Mutating a minibinder against Trichuris major sperm protein

The binder covers two patches on the target, major sperm protein from Trichuris. One is a stretch of beta strands where a leucine lies among lysine and arginine side chains. The other is a loop that leaves a helix and presents glutamines, a glycine and a methionine. The structures and binding outcomes described here all come from computation, not experiment.

Target sequence: MTTPLEPLDVTPTELTYENDYSMNQLRKLILSNPSKDMFVVFKIKLSHRDLYQVTPSMGLISPAGKMTVDIVLRPFNWTANAAEKNRILIQALNVEEKPADLKEVFDQGQMPLDLKINVTLPPPAGN

Starting binder sequence: DDPFDRTPEEEVAYILRRFEKAIRYARKKLGEAPPSRLAKLRRKFRRQLEDFYDRLAELTGGGGAPELLRRMRRQIEEVLSQ

Folding the sequences together gives this model.
């Protein structure tokens, strides 16, 4: 059975950071374009935007290509409330040609693929 | 509308809102297109519009919203037949 191709494959499908929040922590997402003849335009949204630095937050992946996205968690004062429901949303669309403006692609009424990645921020050690 | 935390009911509403936008976009582009491009555009829009159908069907368990799915199918066929 051939599964219909989604615009984008992402690995891993969830993230967990170390429970020491005194230093930057890097996690990587590998975004893969499964199409052999179309590009992928993606953008990344974060439920807790102030906690992270994402590089790149929007991009274009060539046919059969891959791109690594760096998700850096910044140092912060951990609380259960601040850690609650941390998620990354990746929105992706197929396009047939390189677009001049990536943002315009998302305004054309296509239904993006929404990939949600749960982020676990465990309680700090030493309590 | 919170894209990170929709209830199933909110997700259905989101899909339907986006679908209506997609139908309007497809109708506009098909109405503007020269006849030589219609076959290609119809194939493109069929793929895009059927994605909404498939997502709604998956969300509702395949048979949980048969009237919504039938209405969506009719709208898809109507717009693509112009």
């Amino acid at each position: 059975m051939t599964t219909p191709l989604e615009p984008l494959d992402v690995t891993p499908t969830e993230l967990t950071y170390e429970n020491d929040y005194s230093m930057n922590q890097l996690r990587k997402l590998i975004l893969s374009n499964p199409s052999k003849d179309m590009f992928v335009v993606f953008k990344i949204k974060l439920s807790h935007r102030d906690l992270y630095q994402v590089t790149p937050s929007m991009g274009l992946i060539s046919p059969a290509g891959k791109m690594t996205v760096d998700i850096v968690l910044r140092p912060f004062n951990w609380t259960a409330n601040a850690a609650e429901k941390n998620r990354i949303l990746i929105q992706a669309l197929n396009v047939e040609e390189k677009p001049a403006d990536l943002k315009e692609v998302f305004d054309q009424g296509q239904m993006p693929l929404d990939l949600k990645i749960n982020v676990t921020l465990p309680p700090p050690a030493g309590n | 509308d919170d894209p990170f935390d929709r209830t199933p009911e909110e997700e259905v509403a989101y899909i339907l809102r986006r679908f209506e936008k997609a139908i309007r976009y497809a109708r506009k582009k098909l109405g503007e297109a020269p006849p030589s491009r219609l076959a290609k555009l119809r194939r493109k829009f069929r793929r895009q519009l059927e994605d909404f159908y498939d997502r709604l069907a998956e969300l509702t368990g395949g048979g949980g919203a048969p009237e919504l799915l039938r209405r969506m199918r009719r709208q898809i066929e109507e717009v693509l037949s112009q």

The binder's N-terminal loop lies on the strands, with Pro3 and Phe4 against target Leu89 and Asp5 paired with target Arg87. Its first and second helices meet the target loop from Gln108 to Met111. Each design is made from the incumbent, the best binder so far, and compared with it. At the outset that is the starting sequence.

Design 1. Y25E is classed as affinity-neutral in the prediction. Tyr25, on the binder's first helix, rests against target Gln108, whereas the glutamate finds no lasting partner. Elsewhere, binder Asp5 picks up a salt bridge to target Lys85. The ring's contact appears to be worth little, and the starting sequence remains the incumbent.

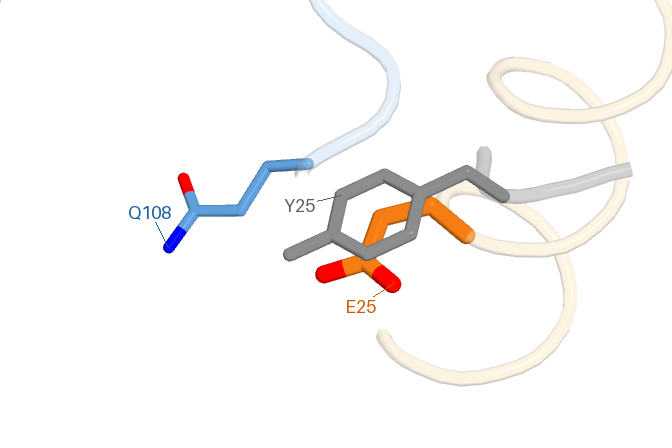
Y25E beside target Gln108, with the old side chain in gray, the new one in orange and target residues in blue. Here and below, any dashes link polar atoms that lie close in one sampled model; the text follows the consensus of the predictions, so the two can differ.

Design 2. Where Y25A is made, the binder's predicted affinity is preserved. Alanine removes the ring, and with it the contact with target Gln108, without adding a charge. That makes a cleaner case that the binder can do without a large side chain here. The mutation is not kept.

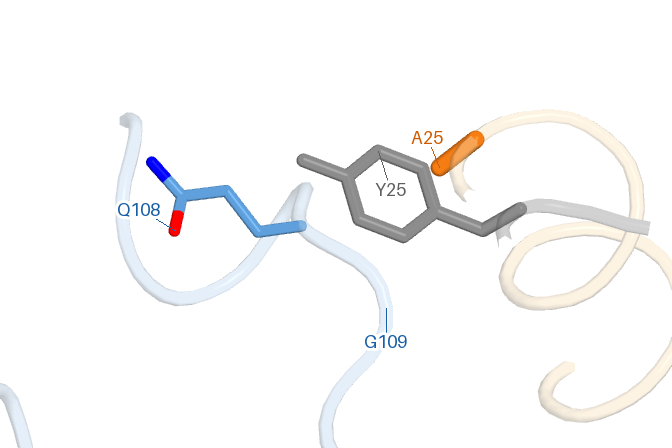
Y25A, with target Gln108 and Gly109.

Design 3. Y25R yields a binder computed to be equivalent to the incumbent. The arginine lies along target Gln108, as the tyrosine does, and adds hydrogen bonds to its side chain and backbone. Such bonds, if exposed, may do little more than replace bonds to water. Tyr25 stays.

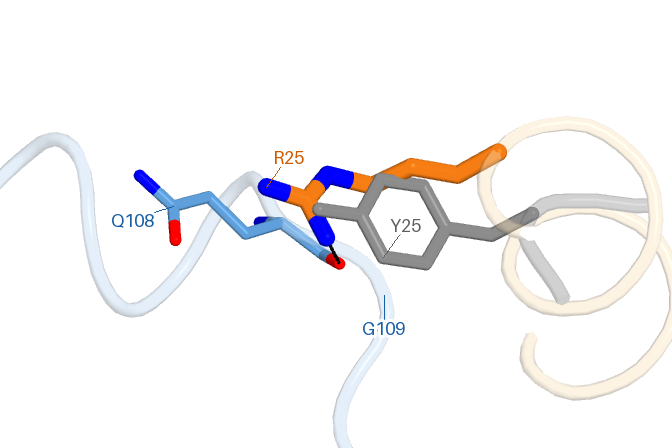
Y25R, with target Gln108 and Gly109.

Design 4. Y14M/K40S leaves the modelled hold on the target as it was. On the first helix, methionine takes over the tyrosine's contact with target Met111. On the second, Lys40 only grazes target Glu96, and the serine makes no persistent contact. Binder Ile15 now leans on Met111, while binder Arg18 loses both that residue and its hydrogen bond to the target Gln110 backbone. The contacts are reshuffled for no net gain, and neither mutation is carried forward.

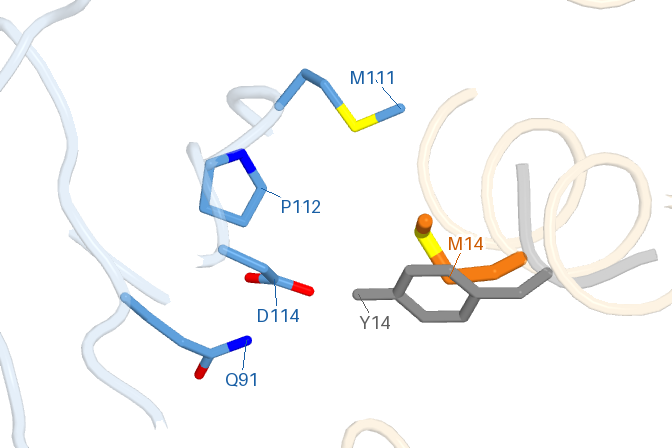
Y14M, with target Gln91, Met111, Pro112 and Asp114.

Design 5. After D5Q, the predicted interface is plausibly as stable as before. The neutral glutamine gives up the salt bridge to target Arg87 and just brushes target Lys116. Binder Phe4 also loses its backbone hydrogen bond to Arg87, but binder Asp2 now pairs with Lys116 and binder Pro3 reaches target Ser47. The N-terminal loop seems able to trade one ion pair for another. The incumbent stands.

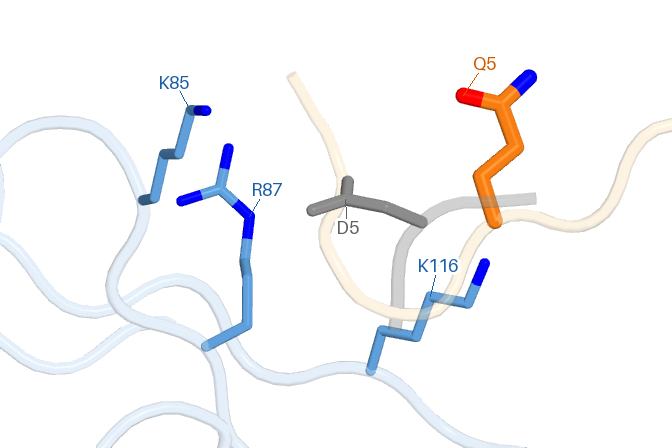
D5Q, with target Lys85, Arg87 and Lys116.

Design 6. For R55L, the computed classification is affinity-neutral. Arg55, on the binder's second helix, lies against target Met111, and leucine does the same. The arginine's charge is probably incidental to a contact that a plain hydrocarbon can supply, but the exchange brings no advantage and is dropped.

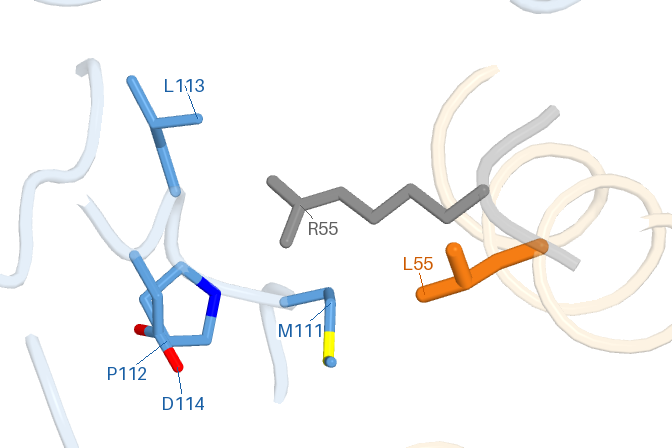
R55L, with target Met111, Pro112, Leu113 and Asp114.

Design 7. With I15E, the binder's predicted affinity slips. Ile15, on the first helix, makes only glancing contact with target Met111, and the glutamate variant cannot be placed reliably on the target, so there are no new contacts to read. A carboxylate may be unwelcome near the methionine, or the isoleucine may help hold the binder's helices together. Ile15 is retained.

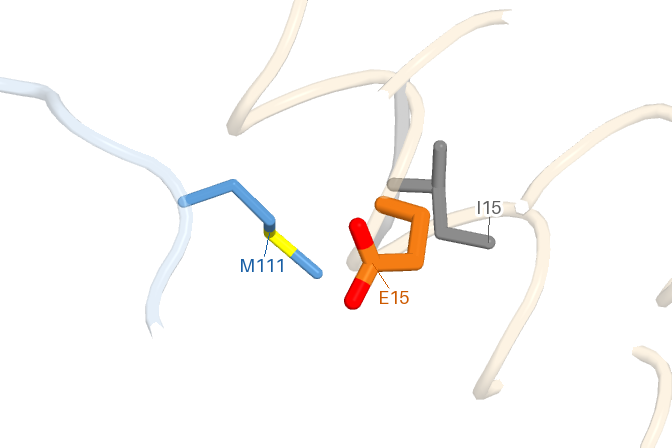
I15E near target Met111, with the variant superimposed on the earlier design's pose.

Design 8. R55Y gives a binder expected to match the incumbent. The tyrosine keeps the contact with target Met111 and extends to target Leu5, but binder Tyr14 and Arg18 both come away from Met111. What the ring adds may be offset by what those residues lose, and it is not adopted.

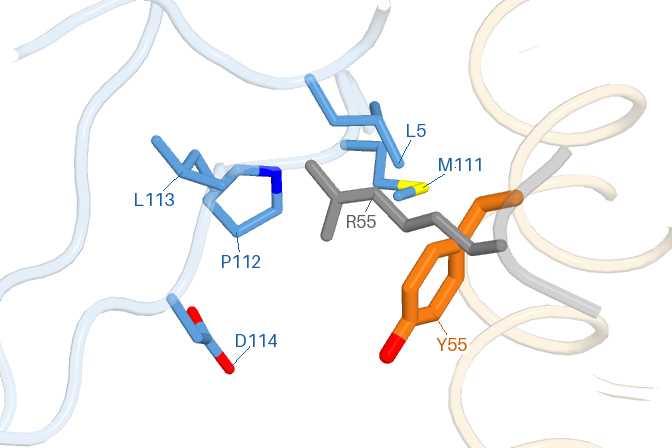
R55Y, with target Leu5, Met111, Pro112, Leu113 and Asp114.

Design 9. R55M leaves the predicted grip on the target unchanged. Methionine, long and flexible like arginine but uncharged, sits against target Met111 in its place. Arginine, leucine, tyrosine and methionine all serve about equally, which suggests that this contact is undemanding about shape and charge. Arg55 stays.

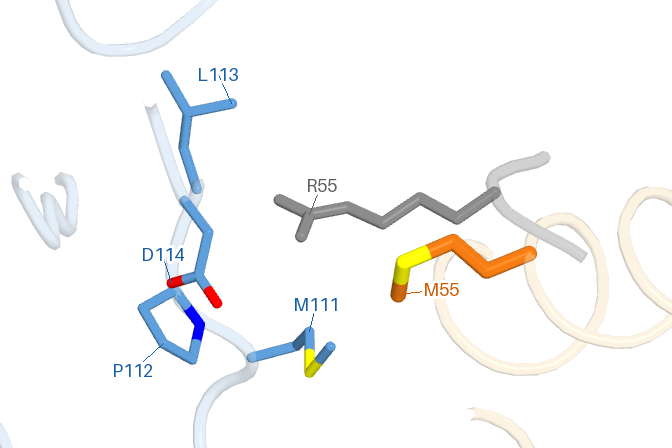
R55M, with target Met111, Pro112, Leu113 and Asp114.

Design 10. The modelled interface after P3W is plausibly no more or less stable. Binder Pro3 touches target Leu89 and makes a backbone hydrogen bond to target Lys116. Tryptophan keeps Leu89 and reaches target Lys45 but loses the hydrogen bond, while neighbouring binder Phe4 lets go of target Lys45 and Leu46. The large ring seems to redistribute the packing without improving it, so the proline remains.

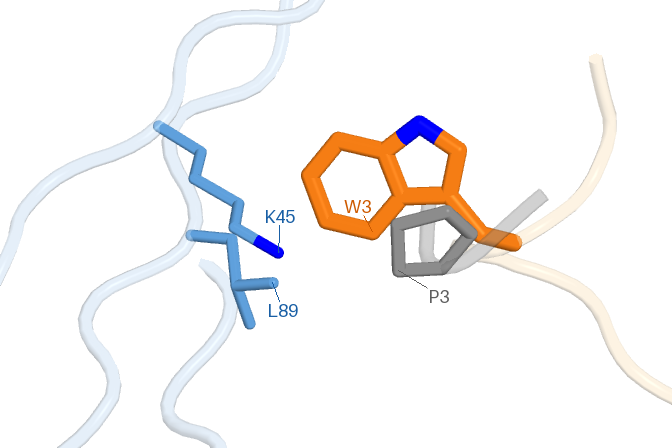
P3W, with target Lys45 and Leu89.

Design 11. Y14L comes out as affinity-neutral by prediction. Unlike the tyrosine, the shorter leucine does not stay in touch with target Met111. Binder Arg18 and Arg55 lose Met111 too, and Arg18 loses its hydrogen bond to the target Gln110 backbone. The contacts do not explain why these losses cost so little. The incumbent is unchanged.

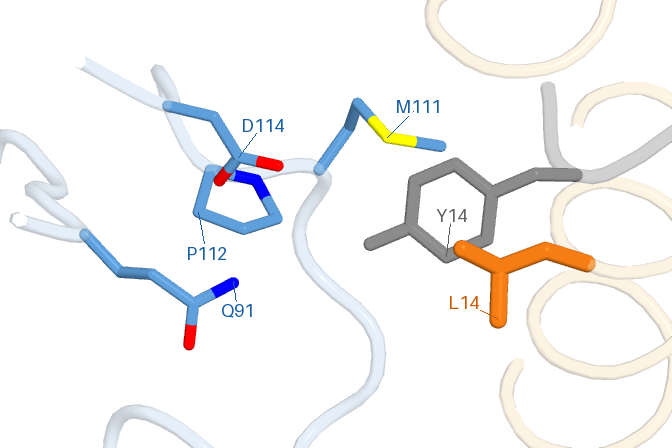
Y14L, with target Gln91, Met111, Pro112 and Asp114.

Design 12. When A22E/Y25Q is made, computed affinity falls. In the incumbent these first-helix residues face the target loop, Ala22 just reaching Gly109 and Tyr25 lying on Gln108. The double mutant has no dependable modelled position on the target. Since binder position 25 has tolerated very different side chains, suspicion falls on the glutamate, which could put a charge close to backbone carbonyls, but neither mutation is tested alone. Both are discarded.

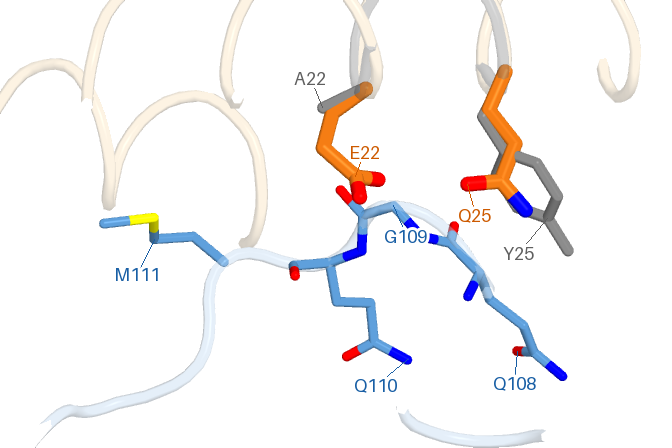
A22E/Y25Q superimposed on the earlier design's pose, with target Gln108, Gly109, Gln110 and Met111.

Design 13. D5K produces a binder predicted to be on a par with the incumbent. Reversing the charge removes the salt bridge to target Arg87, and the lysine only skims target Lys116. As with glutamine here, binder Asp2 pairs with Lys116 and binder Phe4 loses its backbone bond to Arg87, while binder Pro3 gains target Ser47 and Arg87. The original ion pair again looks replaceable, though Asp5 is kept.

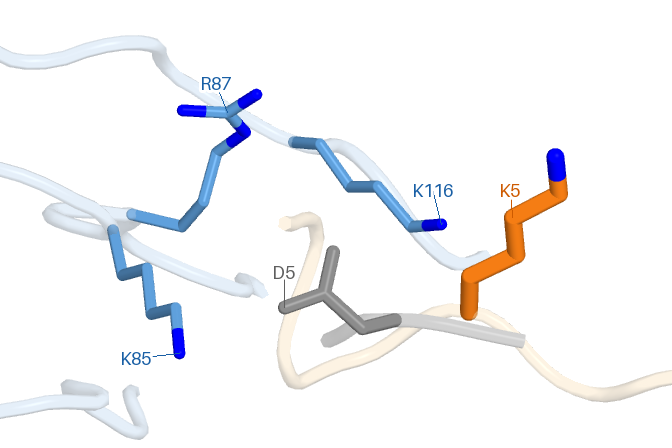
D5K, with target Lys85, Arg87 and Lys116.

Design 14. A22M leaves the binder with a tighter predicted hold than the incumbent's. Where alanine scarcely reaches target Gly109, methionine lies across both Gly109 and Gln110, and binder Arg18 gains a hydrogen bond to the Gly109 backbone. Glycine leaves the main chain open to approach, and a flexible, nonpolar side chain probably fills space over it that alanine leaves empty. This design becomes the incumbent.

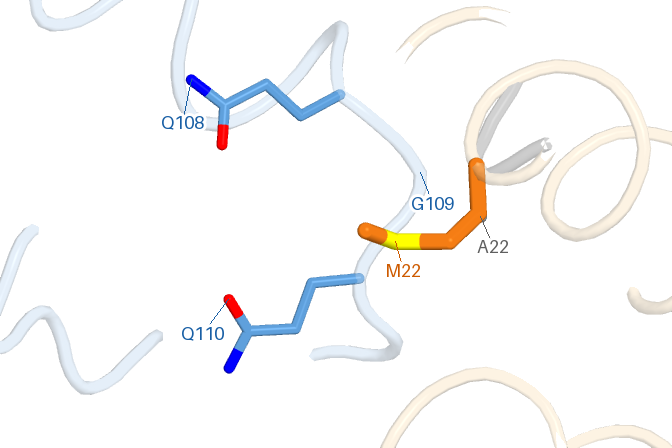
A22M, with target Gln108, Gly109 and Gln110, the old binder superimposed on the new pose.

Design 15. After F4Y, the computed interface is plausibly less stable. In the incumbent, binder Phe4 nestles among target Lys45, Leu46, Ser47, Arg87, Ile88 and Leu89, with a backbone hydrogen bond to target Lys116. Tyrosine retains only the Leu89 contact. Binder Arg47 gains a salt bridge to target Glu96 and binder Gln48 a hydrogen bond to target Gln110, but these do not make up the difference. The site appears to accommodate the added hydroxyl poorly, and Phe4 stays.

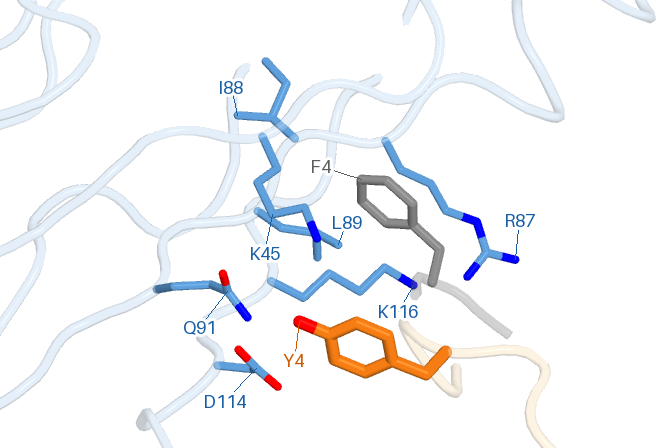
F4Y, with target Lys45, Arg87, Ile88, Leu89, Gln91, Asp114 and Lys116.

Design 16. The prediction classes R18L as affinity-enhancing. Arg18, on the binder's first helix, hydrogen-bonds to the backbone of target Phe106, Gly109 and Gln110 and lies against Gly109 and Met111. Leucine keeps just the packing against Gly109 and Met111, and binder Tyr14 comes away from Met111. A gain despite the lost hydrogen bonds suggests that they did not repay the cost of immobilizing an arginine and stripping away its water. Leucine covers the patch without burying a charge, and it joins Met22 in the new incumbent.

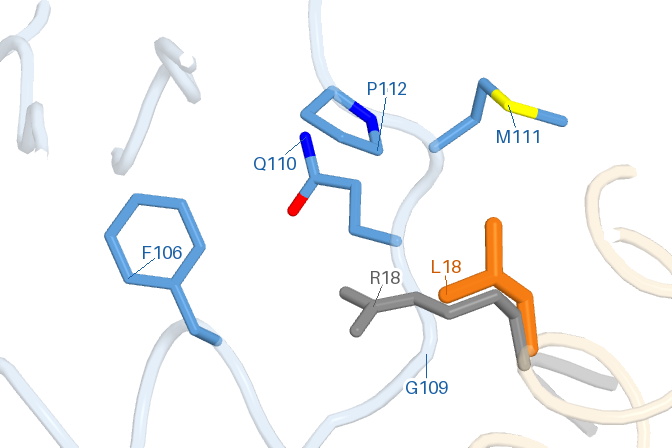
R18L, with target Phe106, Gly109, Gln110, Met111 and Pro112.

Design 17. Where F4Y is made in this new background, predicted affinity drops steeply. The tyrosine touches target Arg87, Leu89 and Lys116 and hydrogen-bonds to the backbone of target Ile88. However, it loses the phenylalanine's packing with target Leu46, Ser47 and Ile88, along with the backbone bonds to Arg87 and Lys116. Even with a new polar contact, the hydroxyl seems to keep the ring from seating as phenylalanine does. The mutation is rejected.

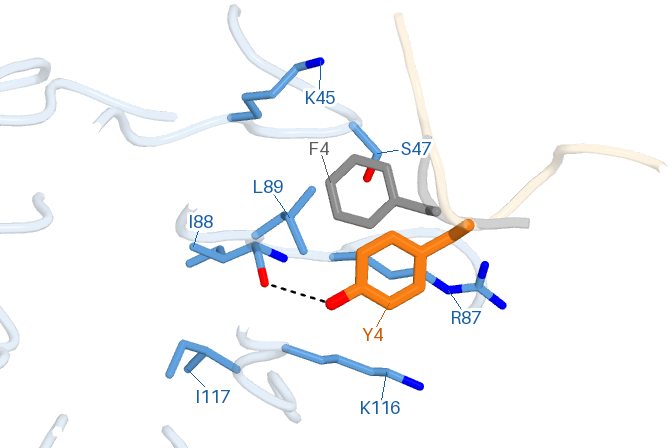
F4Y, with target Lys45, Ser47, Arg87, Ile88, Leu89, Lys116 and Ile117.

Design 18. R55Y, applied to the binder carrying Leu18 and Met22, yields equivalent predicted binding. Tyrosine simply replaces arginine against target Met111, this time without reaching target Leu5. The position looks as permissive as it did before, and the incumbent keeps Arg55.

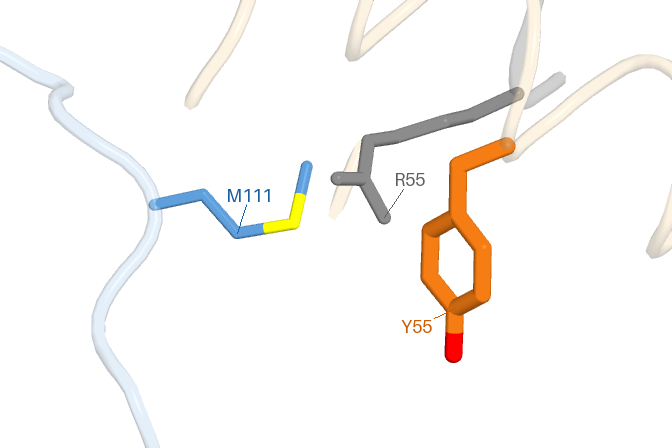
R55Y beside target Met111.

Design 19. K40R/F52Y tightens the modelled hold on the target relative to the incumbent. Both sites are on the binder's second helix. Neither lysine nor arginine at position 40 makes lasting contact with the target. Tyr52 keeps the phenylalanine's contact with target Met111 and adds hydrogen bonds to the backbone of target Gly109 and Met111, while binder Phe4 loses its backbone bond to target Arg87. A hydroxyl on an already packed ring could secure the loop at little cost, which makes Tyr52 the likelier contributor, though no single mutant separates the two. Both mutations are kept.

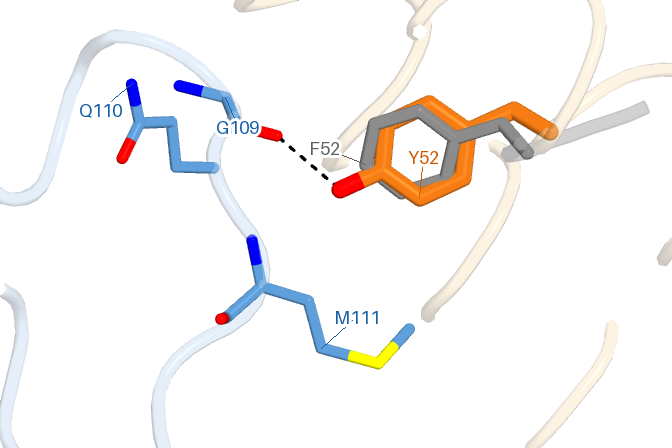
F52Y, with target Gly109, Gln110 and Met111.

The best design overall carries R18L/A22M/K40R/F52Y. It is predicted to bind far better than the starting binder, and its interface is modelled with confidence.

Final binder sequence: DDPFDRTPEEEVAYILRLFEKMIRYARKKLGEAPPSRLARLRRKFRRQLEDYYDRLAELTGGGGAPELLRRMRRQIEEVLSQ

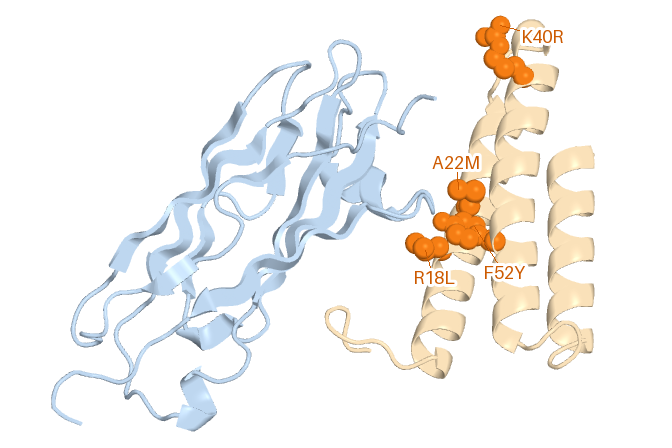
The whole final complex, with the target in pale blue, the binder in pale orange and the side chains that differ from the start as orange spheres.

On the target's strands, the predictions favor phenylalanine at binder position 4, seated among target Leu46, Ser47, Arg87, Ile88 and Leu89, with its backbone bonded to target Lys116. Tyrosine there fares worse in both backgrounds. The flanking binder residues are more forgiving: Pro3 can give way to tryptophan, and Asp5 to glutamine or lysine.

Over the target's loop from Gly109 to Met111, the predictions favor nonpolar cover, with leucine at binder position 18 and methionine at 22. They also favor tyrosine at 52, bonded to the loop's backbone, at least in company with Arg40. Binder Lys21 forms a salt bridge with target Asp107 in the final model, but its value is untested. Binder positions 14, 25 and 55 accept every replacement tried individually, with no predicted gain.

Besides tyrosine at binder position 4, the predictions argue against glutamate at 15 and, less certainly, at 22. Extra hydrogen bonds alone are a poor guide on this surface, where the favored designs keep the phenylalanine seated and lay uncharged side chains closely over the glycine and methionine of the target's loop.